# Shaping a minibinder for a Psychroflexus PPIase domain

A helical tyrosine stands out at this site on the PPIC-type PPIASE domain-containing protein from Psychroflexus: the starting minibinder gathers its N-terminus and first helix around the ring. All structures and binding effects here are computed, not measured.

Target: MKKTFYLFLFFSFIFCQFLSAQPELFRNNFNEYKDFGLSKRQIQELKKEGELIIFNRDKHTTRFAKKLFNKKVGRTVKEKRRTGKEEYEVIARKKILHYRINYIFFDGDKNSYKSIEKSRQRMLNLLEKDYNFESIARQYSMDQNRYKGGDSGWFKIESVNEDFKNAITNTMRYADEVFRVDLPEQNWYYLIKKSYSPQKIEEILVIKRKN

Starting binder: MTIEEIIEVLEEGDESPLFSLSDIHAELAKYVEENGTEESKEKLEKLEDEGPEFDRDELLKVAKEIKES

Predicted starting complex, target first:
Amino acid sequence: MKKTFYLFLFFSFIFCQFLSAQPELFRNNFNEYKDFGLSKRQIQELKKEGELIIFNRDKHTTRFAKKLFNKKVGRTVKEKRRTGKEEYEVIARKKILHYRINYIFFDGDKNSYKSIEKSRQRMLNLLEKDYNFESIARQYSMDQNRYKGGDSGWFKIESVNEDFKNAITNTMRYADEVFRVDLPEQNWYYLIKKSYSPQKIEEILVIKRKN
Amino acid sequence: MTIEEIIEVLEEGDESPLFSLSDIHAELAKYVEENGTEESKEKLEKLEDEGPEFDRDELLKVAKEIKES
Repeated sequence: MKKTFYLFLFFSFIFCQFLSAQPELFRNNFNEYKDFGLSKRQIQELKKEGELIIFNRDKHTTRFAKKLFNKKVGRTVKEKRRTGKEEYEVIARKKILHYRINYIFFDGDKNSYKSIEKSRQRMLNLLEKDYNFESIARQYSMDQNRYKGGDSGWFKIESVNEDFKNAITNTMRYADEVFRVDLPEQNWYYLIKKSYSPQKIEEILVIKRKN
Repeated sequence: MTIEEIIEVLEEGDESPLFSLSDIHAELAKYVEENGTEESKEKLEKLEDEGPEFDRDELLKVAKEIKES
């Protein structure tokens, strides 16, 4: 009895973290280094020399990141840290296509599909009456991006689930179109607004060399 | 985002491609720019100077300190 109580309490903490966690769009075996035109062999050799890090001009806005973005390929930034001197070399630079959407997330583990679909239809009816999508997302979305009105930020399409990717990249969709996406294997369901045009954003591949 | 919302996200401890530590730092930086004191700006700058990459626990600690300032 006492052992079962502690195990249940421990599971409750883990379960609560997963329930309150921002839902992850499925990402498996994503090779982020391919965008820079590097071969598998080149990546393996570089990883022997140090740690590979990608900086995105829109996401990484610190003073240090700006220094790296100002360097030409092959140039370094040297920093003295508590753990010793660190050397960062810019290996590659490229403008990479990114997508950005607003969405409302429905967790199928918490609500039945039938209930979720009733909610989605009700929200579509509200949108037809000129209610604001971002306000609906802030109020009803079941993930942490609700605090930003469902704003995904800029992401690379190769990092997301195939069905999500196909829905977002569908050339028949128009600006501000609202549509459903279902990820039934994950039990995840969405309303998505095509709120942004795709944009190329600068990224740099950097190696933090071993001392 | 509000400072309370930023702290809540950090305390939950999960990461995703769509809401990474870099994204959370960007929200904190925006909050400080719009609502911060000179003290809170200094705390954020000190964190940013300590490394190019963020640790969740350090970011949470600084966010809590900014809330109190």

Each candidate adds substitutions to the parent, the best design so far. Substitutions always refer to the binder.

## V9A and L18K

Q: Do V9A and L18K improve predicted binding?

A: No, they make it far worse. In the parent, V9 in helix 1 rests against target Q144 and Y147, and loop residue L18 against target L25, S152 and F155. The candidate has no reliable pose. Shrinking one nonpolar contact or charging the other could be responsible.

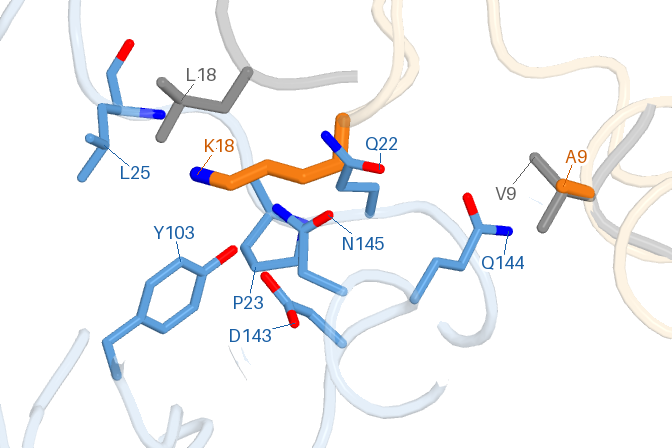
L18K and V9A laid onto the parent's pose near target L25, Q144 and N145, with old side chains gray, new ones orange and target residues blue. The close-ups each come from a single predicted structure, whose polar contacts are dashed; only those that persist from model to model count as bonds in the text.

## E8N and S16A

Q: Is the candidate with E8N and S16A predicted to at least match the parent?

A: Yes, it roughly matches, and the parent stays. Position 8 in helix 1 loses its hydrogen bond to target Y147. Loop position 16, which only grazed target Q22 and P23, now lies against target Q144. The changes may offset each other, or both may be minor.

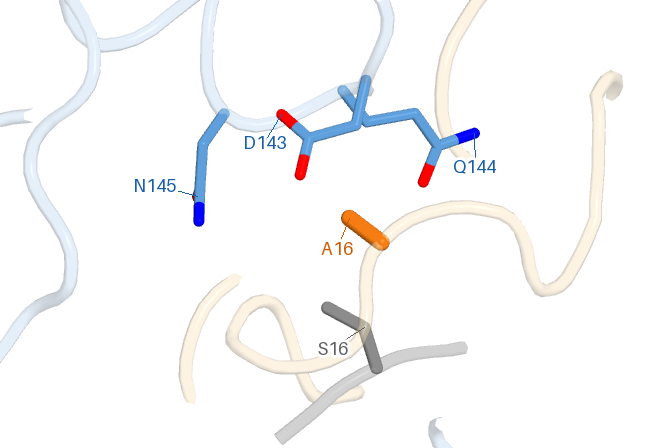
S16A near target D143, Q144 and N145, with the parent laid onto the new pose.

## S16A, F19E and E50R

Q: With S16A, F19E and E50R, would the binder be expected to hold more firmly?

A: No, far less firmly, with no dependable pose. S16A was tolerated earlier, and E50 in helix 3 only brushed target R81. The likelier culprit is F19E, which removes a loop ring lying against target Q144 and K148, though it is not tested alone.

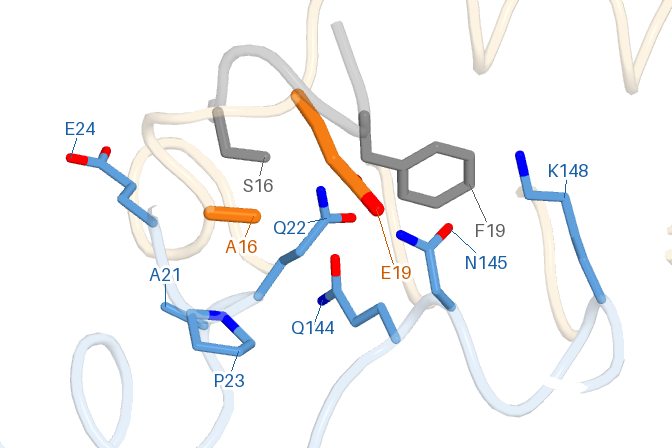
F19E and S16A laid onto the parent's pose near target Q22, Q144 and K148.

## E50D

Q: Does E50D improve predicted binding?

A: No, it is roughly neutral and is not kept. The shorter acid gives up a marginal contact with target R81, while binder E45 gains a salt bridge to target R63.

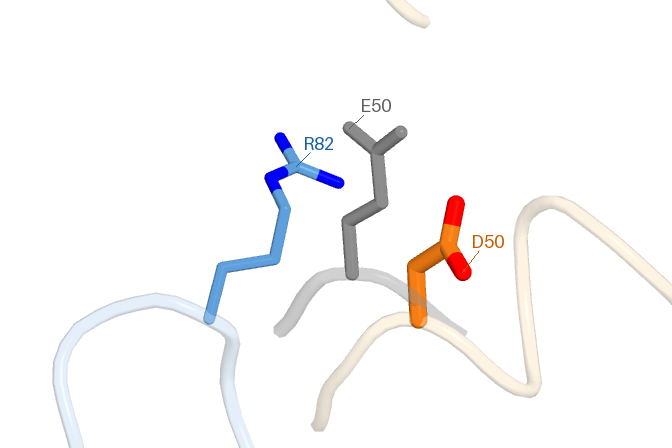
E50D beside target R82.

## E5R and P52L

Q: Does the candidate with E5R and P52L reach the parent's predicted level?

A: No, it falls far short and finds no convincing pose. E5 in helix 1 formed a salt bridge with target R138, which arginine would probably repel. Loop residue P52 nestled against target F55, F64 and Y88. Either loss could matter.

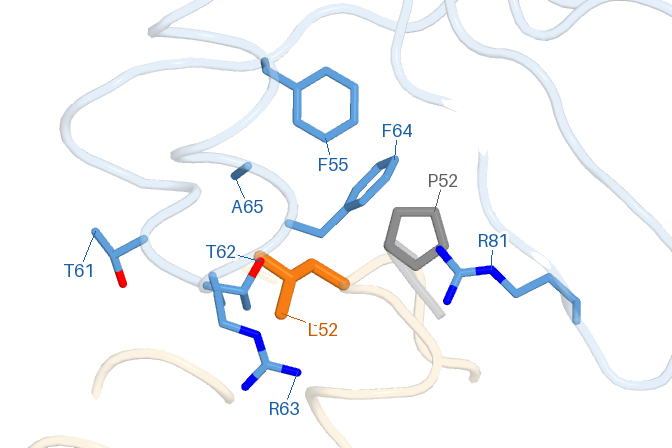
P52L laid onto the parent's pose near target F55, F64 and R81.

## V9E, S16E and L18P

Q: Would V9E, S16E and L18P give a firmer predicted hold?

A: No, a far weaker one, without a trustworthy pose. Two acids arrive, one replacing the valine against target Y147. Proline also constrains the loop where leucine met target L25 and F155. Their effects cannot be separated.

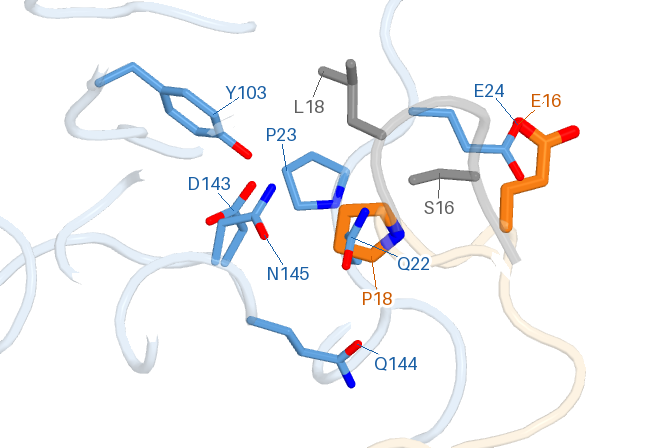
L18P and S16E laid onto the parent's pose near target Q22, D143 and Q144.

## E12S

Q: Does E12S improve predicted binding?

A: Yes, and this candidate becomes the parent. Both side chains hydrogen-bond from helix 1 to target Q144, so the contacts do not explain the gain. A short, neutral partner may simply make that bond at less cost.

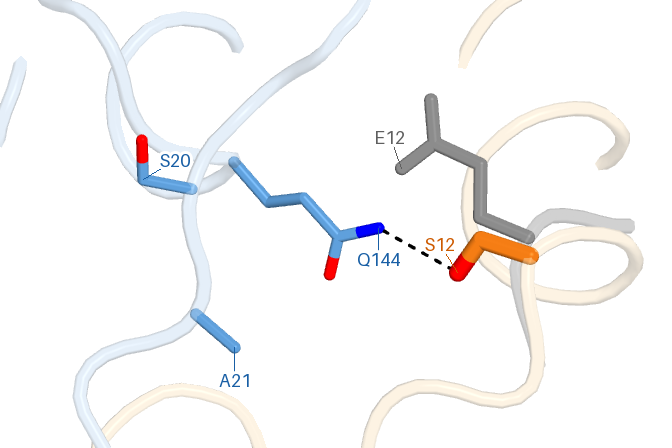
E12S near target S20, A21 and Q144.

## P52L

Q: Is P52L alone predicted to be at least as good as the parent?

A: No, it falls short. Leucine keeps the contacts with target F55, F64 and Y88 and adds target I53, yet fares worse. Proline's rigid ring may shape this loop in a way extra nonpolar surface cannot replace.

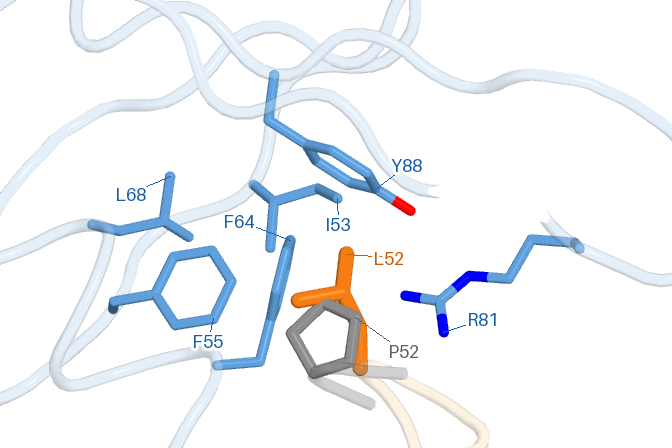
P52L among target I53, F55, F64 and Y88.

## E8Y

Q: With E8Y, would the modelled hold be firmer?

A: No, about as firm, so the parent stays. The hydrogen bond to target Y147 gives way to ring contact with target F15. Together with the E8N candidate, this suggests the bond is dispensable.

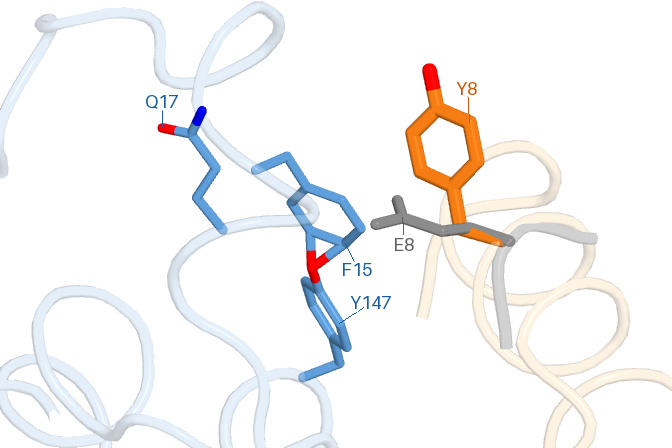
E8Y near target F15, Q17 and Y147.

## S12N, F19W and P52L

Q: Do S12N, F19W and P52L improve predicted binding?

A: No, they make it worse. N12 loses the bond to target Q144, and L52 leaves the aromatic cluster, only skimming target R81. W19 still lies against target Q144 and K148. Since P52L is harmful alone, the tryptophan cannot be judged.

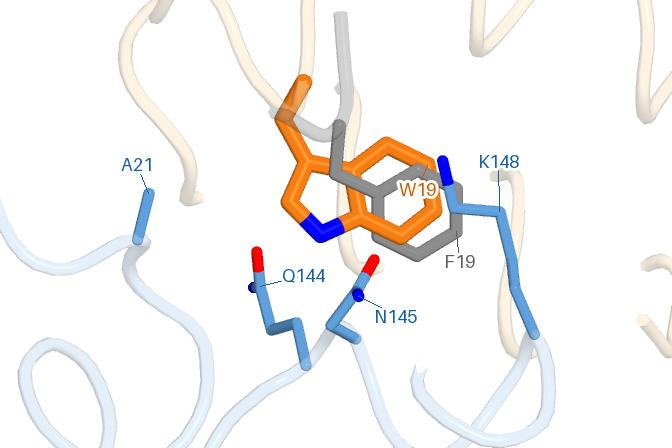
F19W near target Q144, N145 and K148.

## D14E, E27A and E53P

Q: Does the candidate with D14E, E27A and E53P equal the parent in predicted binding?

A: No, it falls far below, with no reliable pose. Loop residue D14 hardly reached target Q144, E27 in helix 2 leaned on target K148, and loop residue E53 sat against target I53, near the like-charged target E51. Losing the K148 contact or placing a second proline after binder P52 might explain the drop.

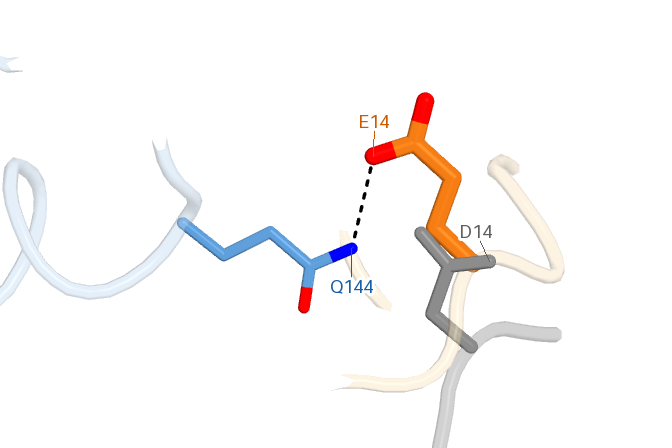
D14E beside target Q144.

## S16T and L18F

Q: With S16T and L18F, would the binder be expected to grip more firmly?

A: Yes, and both pass into the new parent. Position 16 moves from target F26 to target D143, Q144 and N145. F18 retains leucine's contacts with target F26, S152 and F155 and adds target L25, Y103, V160 and F164. Its backbone hydrogen bond shifts from target N145 to K148. The ring plausibly fills this largely aromatic pocket better, though the credit belongs to the pair.

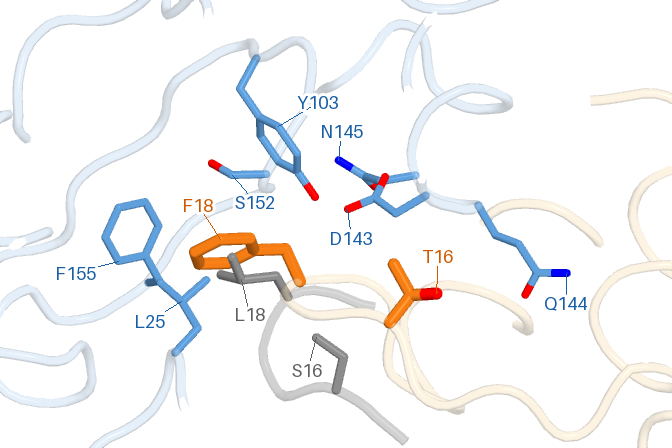
L18F and S16T among target L25, Y103, N145 and F155.

## E50L and F54D

Q: Do E50L and F54D improve predicted binding?

A: No, they are roughly neutral and are dropped. Position 50 loses the salt bridge it makes to target R82 in this parent, and loop position 54 loses a faint contact with target T62. New hydrogen bonds from binder E48 to the backbone of target R63 and F64 may compensate.

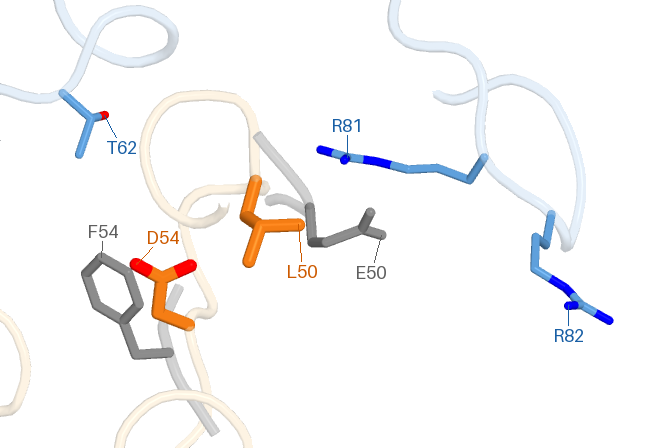
E50L and F54D near target T62, R81 and R82.

## V9I, E15Y and T16L

Q: Is the candidate with V9I, E15Y and T16L predicted to match the parent?

A: No, it falls short. I9 keeps valine's contacts, but loop position 15 loses a backbone hydrogen bond to target S20, and L16 no longer meets target D143 or N145. Binder F18 also loses its bond to target K148, suggesting that bulkier neighbors unsettle the loop.

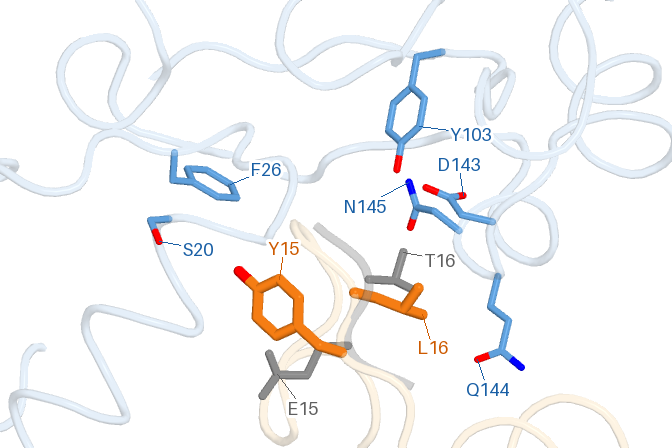
T16L and E15Y near target S20, F26, D143 and N145.

## E5M, T16D and F18I

Q: Would E5M, T16D and F18I tighten the predicted hold?

A: No, they weaken it greatly, leaving no credible pose. Methionine cannot form the salt bridge to target R138, aspartate brings a like charge toward target D143, and isoleucine removes the ring from the pocket. Any of these could contribute.

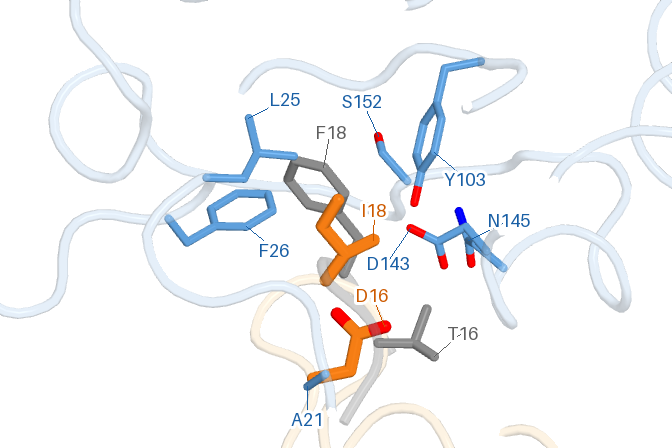
F18I and T16D near target F26, Y103, D143 and N145.

## S22D, E53K and D55E

Q: Do S22D, E53K and D55E improve predicted binding?

A: Yes, and all three are carried forward. In helix 2, position 22 goes from grazing target K59 and H60 to resting on the lysine and hydrogen-bonding to the histidine. K53 turns a like-charge pairing with target E51 into a salt bridge. Loop position 55 has no stable contact either way. Better charge matching is the likely reason, though no substitution is isolated.

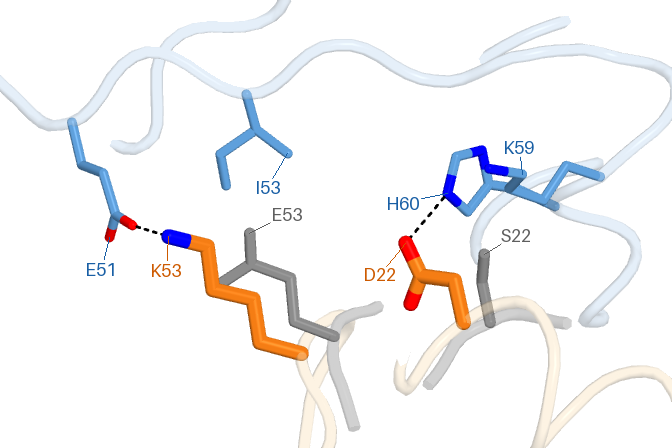
S22D and E53K near target E51, K59 and H60.

## M1G, E48Q and D49L

Q: Does the candidate with M1G, E48Q and D49L keep pace with the parent in predicted binding?

A: No, it falls behind. G1 replaces side-chain contact with target Y147 and K148 by a backbone bond to Y147. In helix 3, position 48 shifts from target T62 to F55. L49 reaches target F64, E79 and R81 but loses the salt bridge to target R63 and the backbone bond to R81. Binder P52 leaves its aromatic cluster, which may be the main cost.

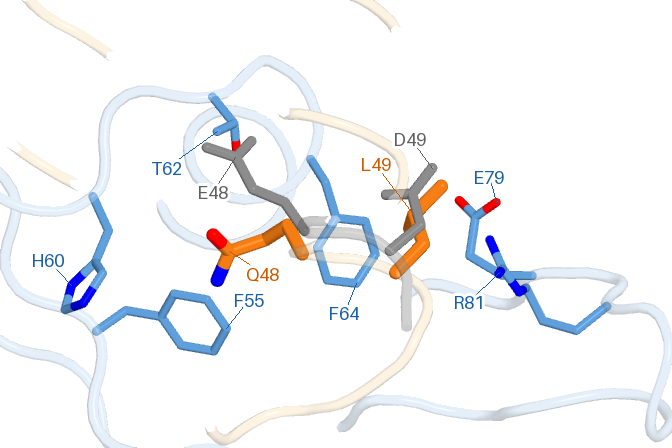
D49L and E48Q near target F55, T62, F64 and R81, with the parent laid onto the new pose.

## V9E and H25M

Q: With V9E and H25M, would the binder be expected to hold more firmly?

A: No, far less firmly. E9 hydrogen-bonds to target Q144 but leaves target Y147, and binder E5 and E8 lose their bonds to target R138 and Y147. H25 in helix 2 had only a fleeting contact with target T62, so the new acid dislodging helix 1 is the likelier cause.

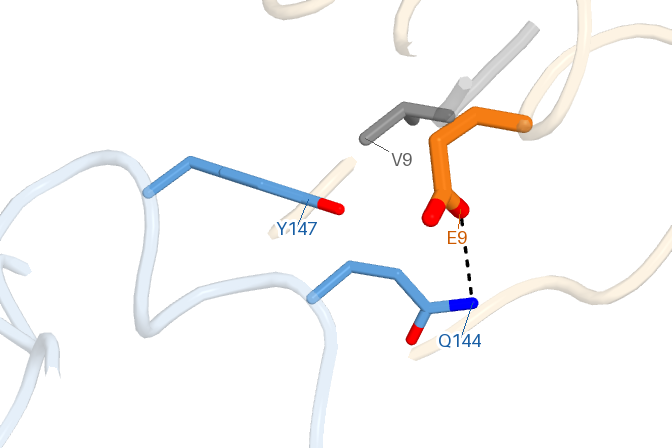
V9E beside target Q144 and Y147.

## What the target wants

The best design carries E12S, S16T, L18F, S22D, E53K and D55E. Its predicted binding is far better than the start's, with a confidently modelled interface.

Final binder: MTIEEIIEVLESGDETPFFSLDDIHAELAKYVEENGTEESKEKLEKLEDEGPKFERDELLKVAKEIKES

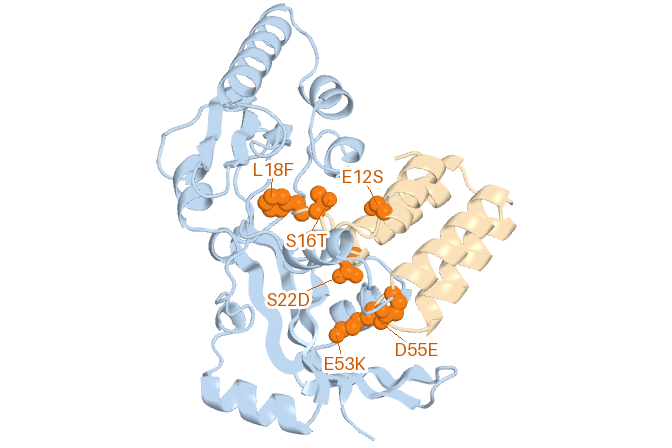
The whole final complex, with the target pale blue, the binder pale orange and side chains that differ from the start as orange spheres.

The predictions favor a compact nonpolar side chain at binder position 9 against target Y147, serine at 12 for target Q144, and a small residue such as threonine at 16. They favor aromatic rings at 18, in the pocket around target F26, Y103 and F155, and at 19, against target Q144 and K148. Proline at 52 suits the cluster of target F55, F64 and Y88.

Around these anchors, the favored designs match charges: acids at binder positions 5, 22 and 49 face target R138, K59 and R63, and lysine at 53 faces target E51. Binder positions 8, 50 and 54 appear more forgiving.

The predictions argue against leucine at 52 and, less directly because those candidates carry several substitutions, against charge at 9, 16, 18 or 19 and against removing the acids at 5 and 49.